# A nanobody on the loops of an ERCC4 domain protein

The surface covered by this nanobody was mostly loop, with a little strand, near the N-terminus of an ERCC4 domain-containing protein from Gemmataceae. It mixed charged side chains with small and nonpolar ones.

Target sequence: MPTERPVRFGATILTDNREQHPYAFAALRADKRQGGGPMLIETKTVCLNTGDYSLDGYADRVAVERKSLNDLFHTIGQARDRFERELERLSVMDTALVMIEADWLTIFTSPPKHSQLDPKVVFRSILAWVQRFPRVHWFPAPDRQFAEATTFRFLERFHREREREQHEKGKR

Starting nanobody: QVQLQESGGGLVQPGGSLRLSCAASGSISSIRYLGWYRQPPGKQREWVATIANDGDTFYADSVKGRFAISRDNAKNTVYLQMNDLKPEDTAVYYCNAWTGGRESWGQGTQVTVSS

Folding the sequences together gives this model.
């Protein structure tokens, strides 16, 4: 029977030093098959060229770009060209994620109070970018806590796959 | 990094109780995980209990219901209350801290439960 023992994540999460309120990854649990105990997650603050989160040793291959509801509407309404250059940088990675800290219901029914941007423009912009940048994935999450967990699981999955590839190649 | 010093070990009869303390050299309020491990005679070190900075607690099955981990951030101290002690609880008990990038260990305190 699995115990609730602490489980160490086998890589270090990189956090961009411009992230004002970075995810701490403090309350994440191991899978039930591993006992459901605390995940010991090492983080390191660095200057990332692209994205807000990545993995040590993989900063040019995987990234997560975090967008709050306010950030999302501001970006599309007033900083679109700058963000499209960011998407171009993300698009050359093995995989990347734009993590939105709001779900679609919130985007359409409770847009940022002082934004004049029509949520339909947000929706259509994301649809276009999904097709234009197919390696850049988009994940609306209901809140920041869910977004934090998803950010970890996305990076965890990437790392697990890289470990499988390295094991199968038998590096010498 | 943070230095840890255990105390409170000793000799106790089966069914007895002990309270272990672990004093830290600095603030523990931001330390993500604090915990206790033990090394029984002739065996590998094994996990006993963990307390998170949000107050959640986790226990090995062998001690669940008998041991209680707690923290006092004002005193920078972690405690392990051990009740209904059994001969199989005999071990050197180690305090442990995880700060997100480094793991720190104490020197250990001996707990002996006489049969």
């Amino acid at each position: 029977m699995p115990t609730e023992r602490p489980v160490r994540f086998g890589a270090t999460i990189l956090t961009d030093n411009r992230e004002q309120h970075p995810y701490a990854f403090a309350a994440l649990r191991a899978d039930k098959r591993q006992g459901g105990g605390p995940m010991l997650i090492e983080t390191k603050t660095v200057c990332l060229n692209t994205g807000d989160y990545s993995l040590d040793g993989y900063a040019d291959r995987v990234a997560v770009e975090r967008k709050s509801l306010n950030d999302l509407f501001h970006t599309i309404g007033q900083a679109r060209d700058r963000f499209e250059r960011e998407l171009e940088r993300l698009s050359v990675m093995d995989t990347a994620l734009v993590m939105i800290e709001a779900d679609w219901l919130t985007i359409f029914t409770s847009p940022p109070k002082h934004s004049q941007l029509d949520p339909k423009v947000v929706f259509r912009s994301i649809l276009a970018w999904v097709q234009r940048f197919p390696r850049v994935h988009w994940f609306p999450a209901p809140d920041r806590q869910f977004a934090e967990a998803t950010t970890f699981r996305f990076l965890e999955r990437f790392h697990r796959e890289r470990e499988r590839e390295q094991h199968e190649k038998g590096k010498r | 990094q943070v230095q840890l010093q255990e105390s409170g070990g000793g000799l106790v009869q089966p069914g007895g109780s002990l309270r272990l303390s672990c004093a830290a050299s600095g603030s523990i309020s931001s330390i993500r995980y604090l915990g206790w491990y033990r090394q029984p005679p002739g065996k590998q070190r094994e996990w006993v209990a963990t307390i998170a900075n949000d107050g959640d607690t986790f226990y090995a099955d062998s001690v669940k219901g008998r041991f209680a981990i707690s923290r006092d951030n004002a005193k920078n101290t972690v405690y392990l209350q051990m009740n209904d002690l059994k001969p199989e609880d005999t071990a050197v008990y180690y305090c442990n801290a995880w700060t997100g990038g480094r793991e720190s260990w104490g020197q250990g305190t001996q707990v002996t439960v006489s049969s």

All structures and binding effects here were inferred by computation, not observed in experiments. Numbering is sequential along each chain and follows no antibody scheme. Each step made one or more swaps in the current lead, the best design up to that point, and was compared with it.

## The CDR loops across the site

Step 1 combined Tyr33 to Asn, Phe58 to Met and Gly100 to Gln. Tyr33 had rested on the target's Pro38 and Leu40, Phe58 on its Glu4, Arg29, Gly37 and Pro38, and Gly100 had formed a backbone hydrogen bond with its Thr43. Predicted affinity fell sharply, and the variant could not be placed reliably. Losing two aromatic rings may have mattered, but no single swap could be blamed.

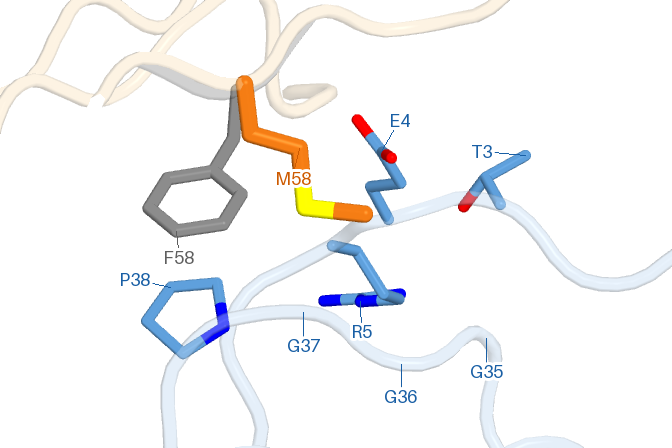
Phe58 to Met, overlaid on the earlier pose near the target's Glu4 and Pro38, with the old side chain gray, the new one orange and target residues blue. Throughout, dashed lines are the polar contacts of just the one model drawn; some don't hold up in repeat predictions, and the text doesn't count them.

Step 2 changed Trp98 to Ile in CDR3, where the indole had lain against the target's Arg8, Leu40 and Glu42. The swap was predicted to be severely damaging. Again no dependable pose emerged; a side chain branching so near the backbone may have fitted this spot poorly.

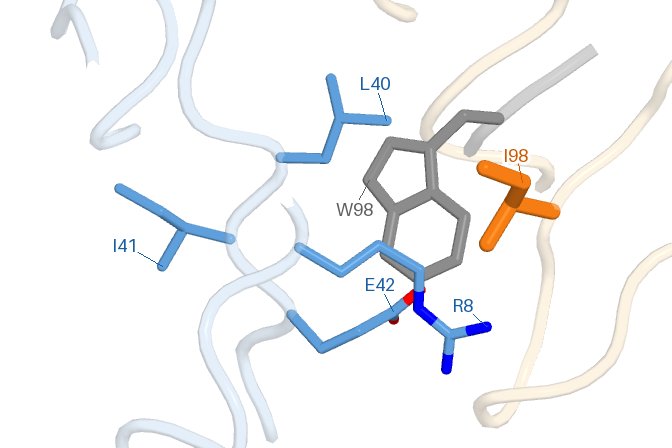
Trp98 to Ile beside the target's Arg8, Leu40 and Glu42.

Step 3 brought together Asp56 to Val, Thr99 to Gln and Glu103 to Asp. Asp56 had grazed the target's Arg29, Thr99 had lacked a lasting partner, and Glu103 had formed a salt bridge with the target's Arg8. Predicted binding was much stronger, and this became the current lead. Val56 settled on the target's Ala27, Gln99 brushed its Glu42, and Asp103 kept the bridge. The binder's Tyr33 and Asp61 also gained packing on the target's Ile41 and Glu4, respectively. Valine plausibly suited alanine's methyl group, though the credit could not be divided.

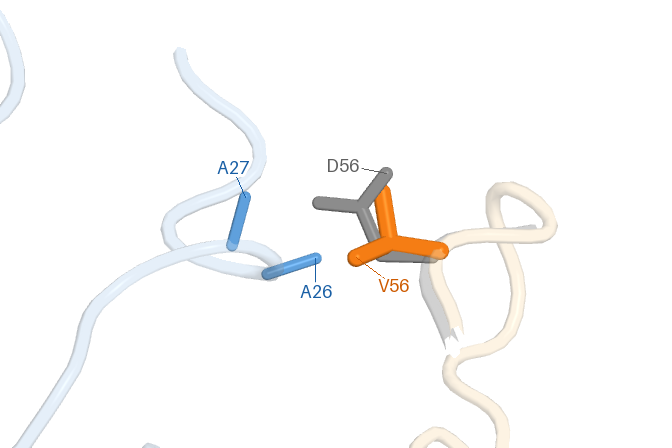
Asp56 to Val near the target's Ala26 and Ala27, with the old binder overlaid on the new pose.

## CDR1 and the target's backbone

Step 4 tried Arg32 to Met. The arginine had hydrogen-bonded to the backbone of the target's Ala24 and Ile41. Predicted affinity fell. Methionine lay against the target's Glu42 but could not donate those bonds, a likely cost that a new hydrogen bond from the binder's Tyr37 to the target's Arg8 did not offset.

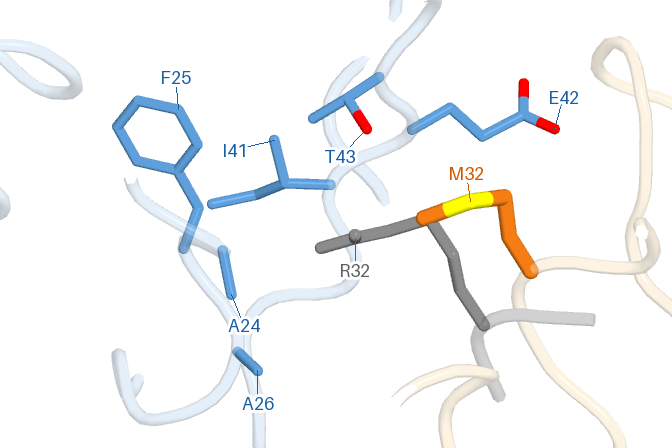
Arg32 to Met among the target's Ala24, Ile41 and Glu42.

Step 5 tested the same backbone contacts with Arg32 to Lys. This was predicted to be tolerated, leaving the current lead in place. Lysine preserved the bonds, suggesting that another long, positive donor could serve the exposed carbonyls.

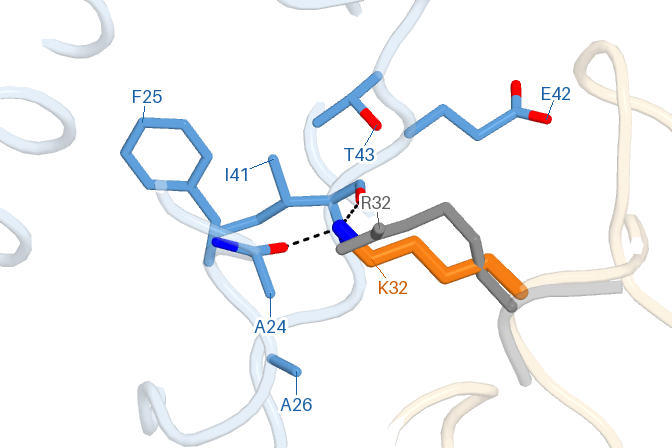
Arg32 to Lys near the target's Ala24 and Ile41.

Step 6 replaced that hydrogen-bonding side chain with a neutral amide, Arg32 to Gln. Predicted affinity was far lower. Glutamine only skimmed the target's Ile41 and Thr43, and in this design was perhaps too short to bridge the backbone sites.

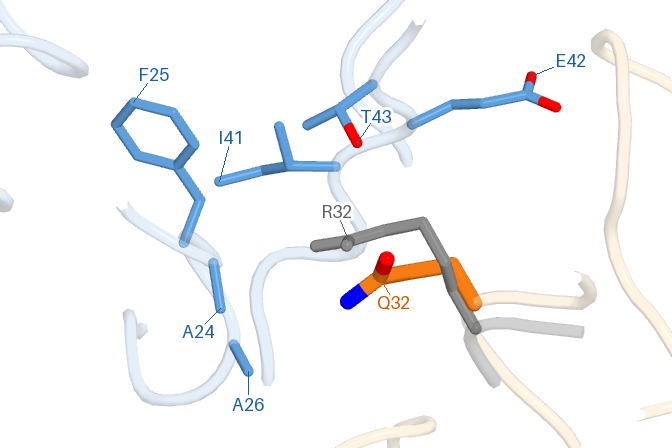
Arg32 to Gln near the target's Ala24, Ile41 and Thr43.

## The CDR2 flank

Step 7 was Phe58 to Thr, at a ring that now covered the target's Ala27, Arg29 and Pro38. The swap was predicted to destabilize the complex. Threonine reached only Ala27 of that patch, and the binder's Trp47 lost the target's Arg5. The small side chain probably left too much surface uncovered.

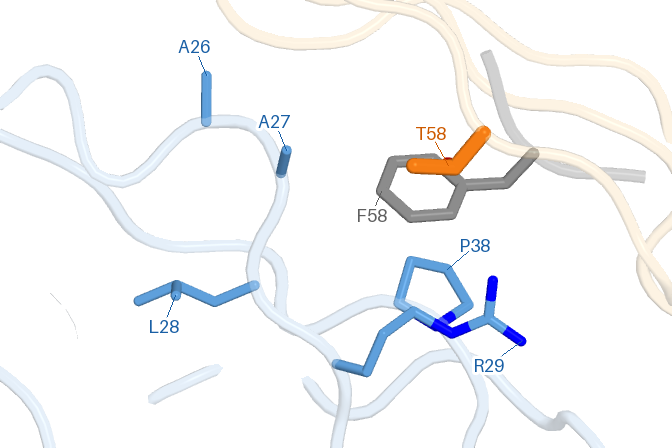
Phe58 to Thr facing the target's Ala27, Arg29 and Pro38.

Step 8 made the swap Asp54 to Pro, at a residue in faint contact with the target's Ala24 and Ala26. Predicted affinity rose, and the proline was carried forward. The contacts were unchanged and did not explain the gain. Proline may have stiffened CDR2, or removed a charge poorly suited to the alanines.

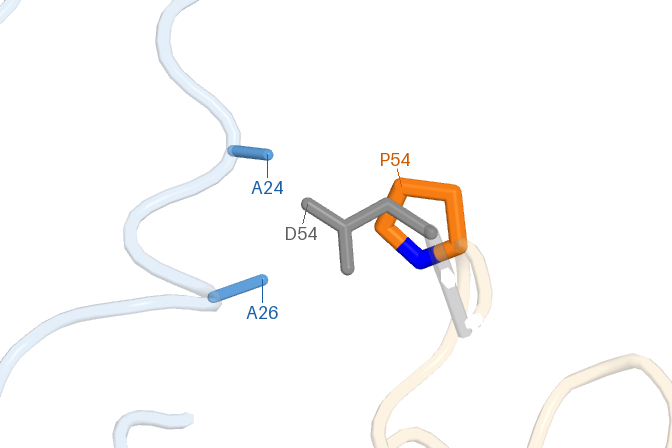
Asp54 to Pro beside the target's Ala24 and Ala26.

## CDR1 and CDR3 around the target's Ile41

Step 9 repeated Arg32 to Gln with Pro54 present; the arginine still bonded to the backbone of the target's Ala24 and Ile41. Predicted affinity was essentially unchanged, and Arg32 stayed. Glutamine again lost the bonds, while the binder's Ala52 gained contact with the target's Ala26. The contrast with step 6 suggested that the cost of losing these bonds depended on the surrounding design.

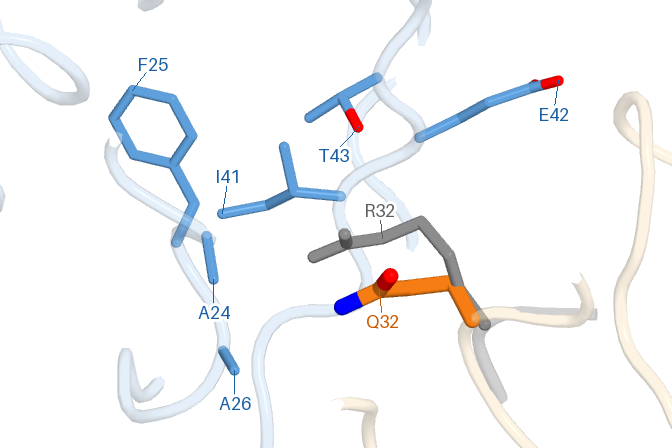
Arg32 to Gln near the target's Ala24, Ala26 and Ile41.

Step 10 introduced Trp98 to Leu, where tryptophan touched the target's Arg8, Leu40 and Glu42. Predicted binding held steady, and the current lead was retained. Leucine kept the Arg8 and Leu40 contacts, and the backbone of the binder's Gly101 bonded to that arginine. Branching farther out may have let leucine fit where isoleucine had not, although the background had also changed since step 2.

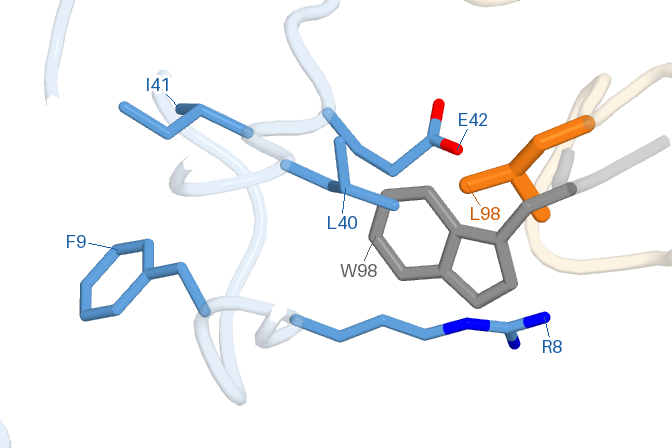
Trp98 to Leu beside the target's Arg8 and Leu40.

Step 11 joined Tyr33 to Phe, Val56 to Met and Gly100 to Ala. Tyr33 had packed against the target's Leu40 and Ile41 and bonded to the latter's backbone. Val56 had touched the target's Ala27, and the Gly100 backbone had bonded to its Glu42. Predicted binding was weaker. Of these contacts only the tyrosine's hydrogen bond disappeared, but the bulkier methionine or reduced flexibility at position 100 could equally have been responsible.

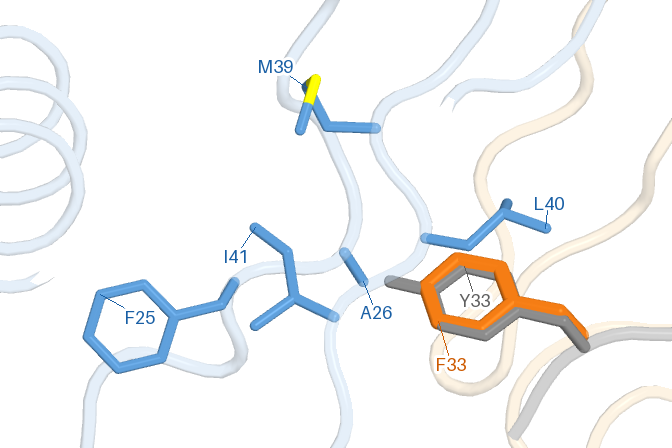
Tyr33 to Phe against the target's Leu40 and Ile41.

Step 12 changed Gly101 to Leu, at a position with no persistent target contact. The swap was predicted to be advantageous and entered the current lead. Leucine covered the target's Gly10 and Ala11, and the binder's Arg32 gained packing on the target's Glu42 and Thr43. The added burial apparently outweighed the loss of Gly100's hydrogen bond.

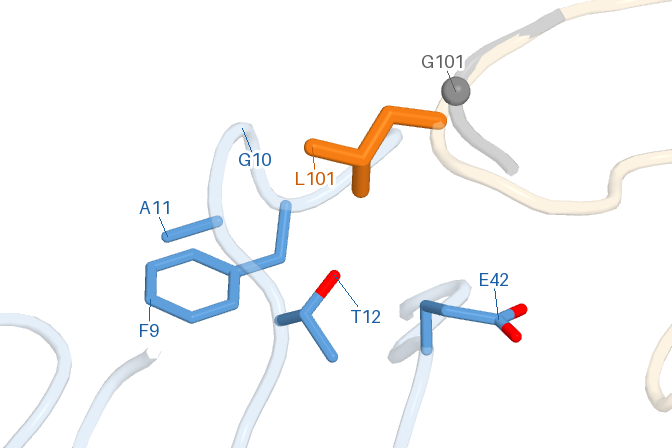
Gly101 to Leu by the target's Gly10 and Ala11.

## Around the target's arginines

Step 13 made the swap Phe58 to Gln over the target's Ala27, Arg29 and Pro38. Predicted affinity was lower. Glutamine hydrogen-bonded to Arg29 and retained Pro38 but gave up Ala27, and Trp47 again lost the target's Arg5. As with threonine, a polar group seemed a poor substitute for a broad ring.

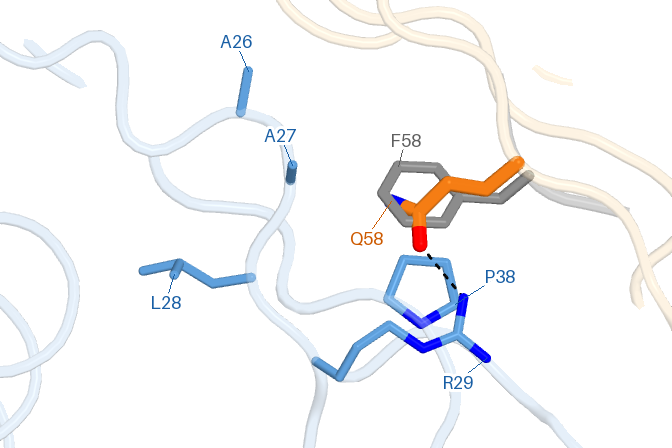
Phe58 to Gln near the target's Arg29 and Pro38.

Step 14 lengthened the acid paired with the target's Arg8 through Asp103 to Glu. Predicted affinity fell. The salt bridge survived and even gained some packing, while the binder's Arg32 lost its packing on the target's Thr43. The contacts offered no clear explanation, though the shorter acid may have held the bridge with less freedom to move.

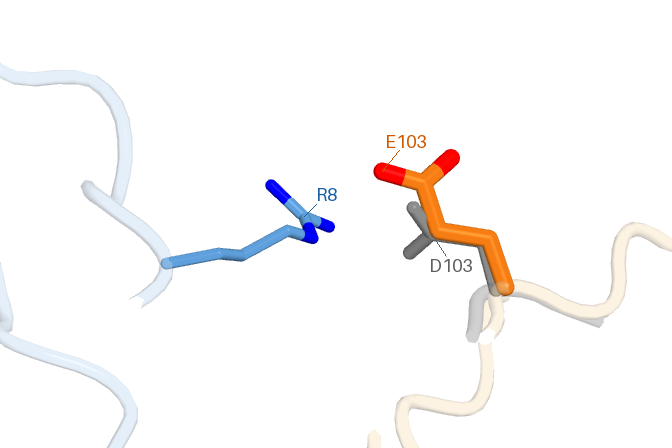
Asp103 to Glu opposite the target's Arg8.

Step 15 combined Val56 to Thr, Leu101 to Lys and Asp103 to Glu. The old residues had engaged the target's Ala27, its Gly10 and Ala11, and its Arg8, respectively. Together the swaps were predicted to destabilize the complex. Thr56 and Glu103 kept their partners, but Lys101 found none, and Tyr37 lost a hydrogen bond to the target's Arg8. Lost leucine packing probably contributed, although Glu103 alone had already been unfavorable.

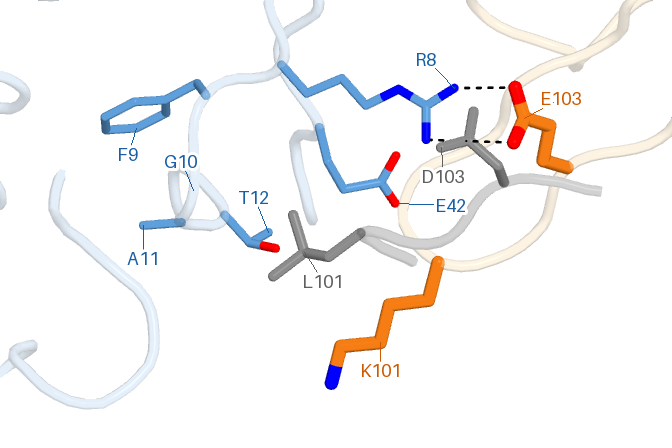
Leu101 to Lys and Asp103 to Glu near the target's Arg8, Gly10 and Ala11.

## CDR1 and CDR2 near the target's Ala26

Step 16 tried Tyr33 to Met. Tyrosine had packed on the target's Leu40 and Ile41 and bonded to the backbone of its Phe25 and Ile41. The swap was predicted to be tolerated but was not adopted. Methionine kept the packing without the bonds, while the binder's Thr50 and Ala52 picked up the target's Pro38 and Ala26. Nonpolar coverage therefore seemed more important here than the hydroxyl.

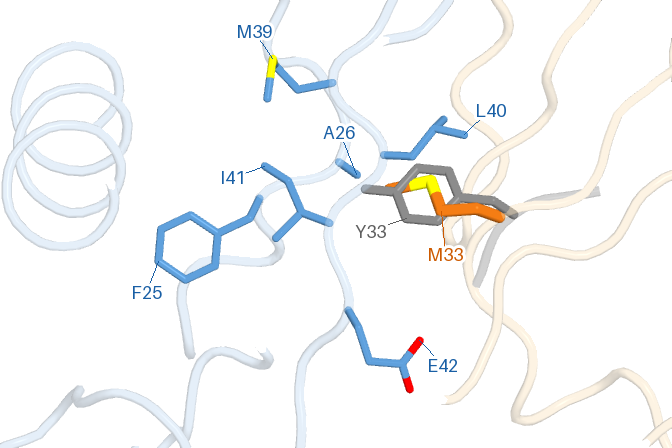
Tyr33 to Met near the target's Phe25, Leu40 and Ile41.

Step 17 was Asn53 to Thr, at a residue that only brushed the target's Ala26. Predicted affinity stayed about level, so the current lead stood. Threonine made the same marginal contact, consistent with a peripheral position.

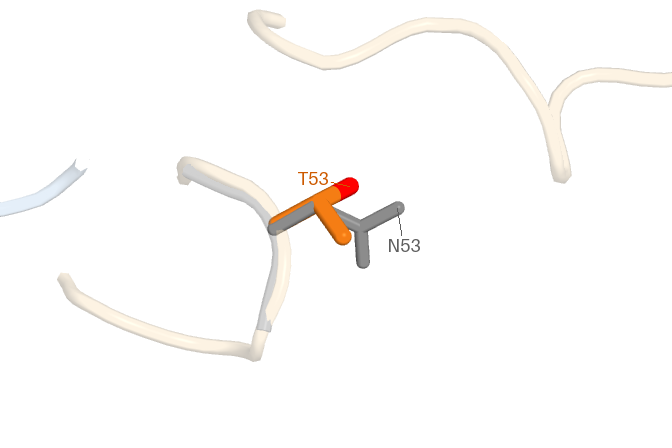
Asn53 to Thr, with no target residue near enough to be drawn.

## The whole interface

The best design came from step 12 and carried Asp54 to Pro, Asp56 to Val, Thr99 to Gln, Gly101 to Leu and Glu103 to Asp. Its predicted binding was much stronger than that of the starting nanobody, and its interface was modelled with confidence.

Final nanobody: QVQLQESGGGLVQPGGSLRLSCAASGSISSIRYLGWYRQPPGKQREWVATIANPGVTFYADSVKGRFAISRDNAKNTVYLQMNDLKPEDTAVYYCNAWQGLRDSWGQGTQVTVSS

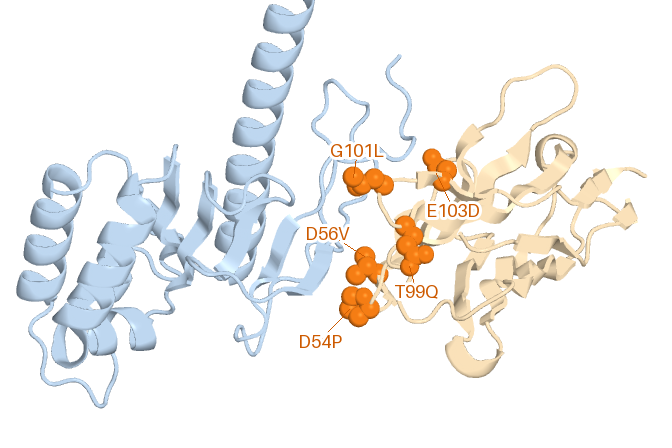
The final complex, with the target pale blue, the binder pale orange and side chains differing from the start as orange spheres.

The predictions favored broad nonpolar coverage of this target: an aromatic ring at binder position 58 over the target's Ala27, Arg29 and Pro38, Leu101 over its Gly10 and Ala11, Tyr or Met at 33 on its Leu40 and Ile41, and Trp or Leu at 98 against its Arg8 and Leu40. Pro54 helped in CDR2, while Val56 was favored only as part of a group. The framework's Trp47, never varied, covered the target's Glu4 to Pro6 and Pro38.

Among polar contacts, the predictions favored Asp at binder position 103 for the target's Arg8, and Arg or Lys at 32 for the backbone of its Ala24 and Ile41. They argued against Thr or Gln at 58, Ile at 98, Glu at 103 and Met at 32, and cast doubt on Lys at 101. Gln at 32 was tolerated only once Pro54 was present.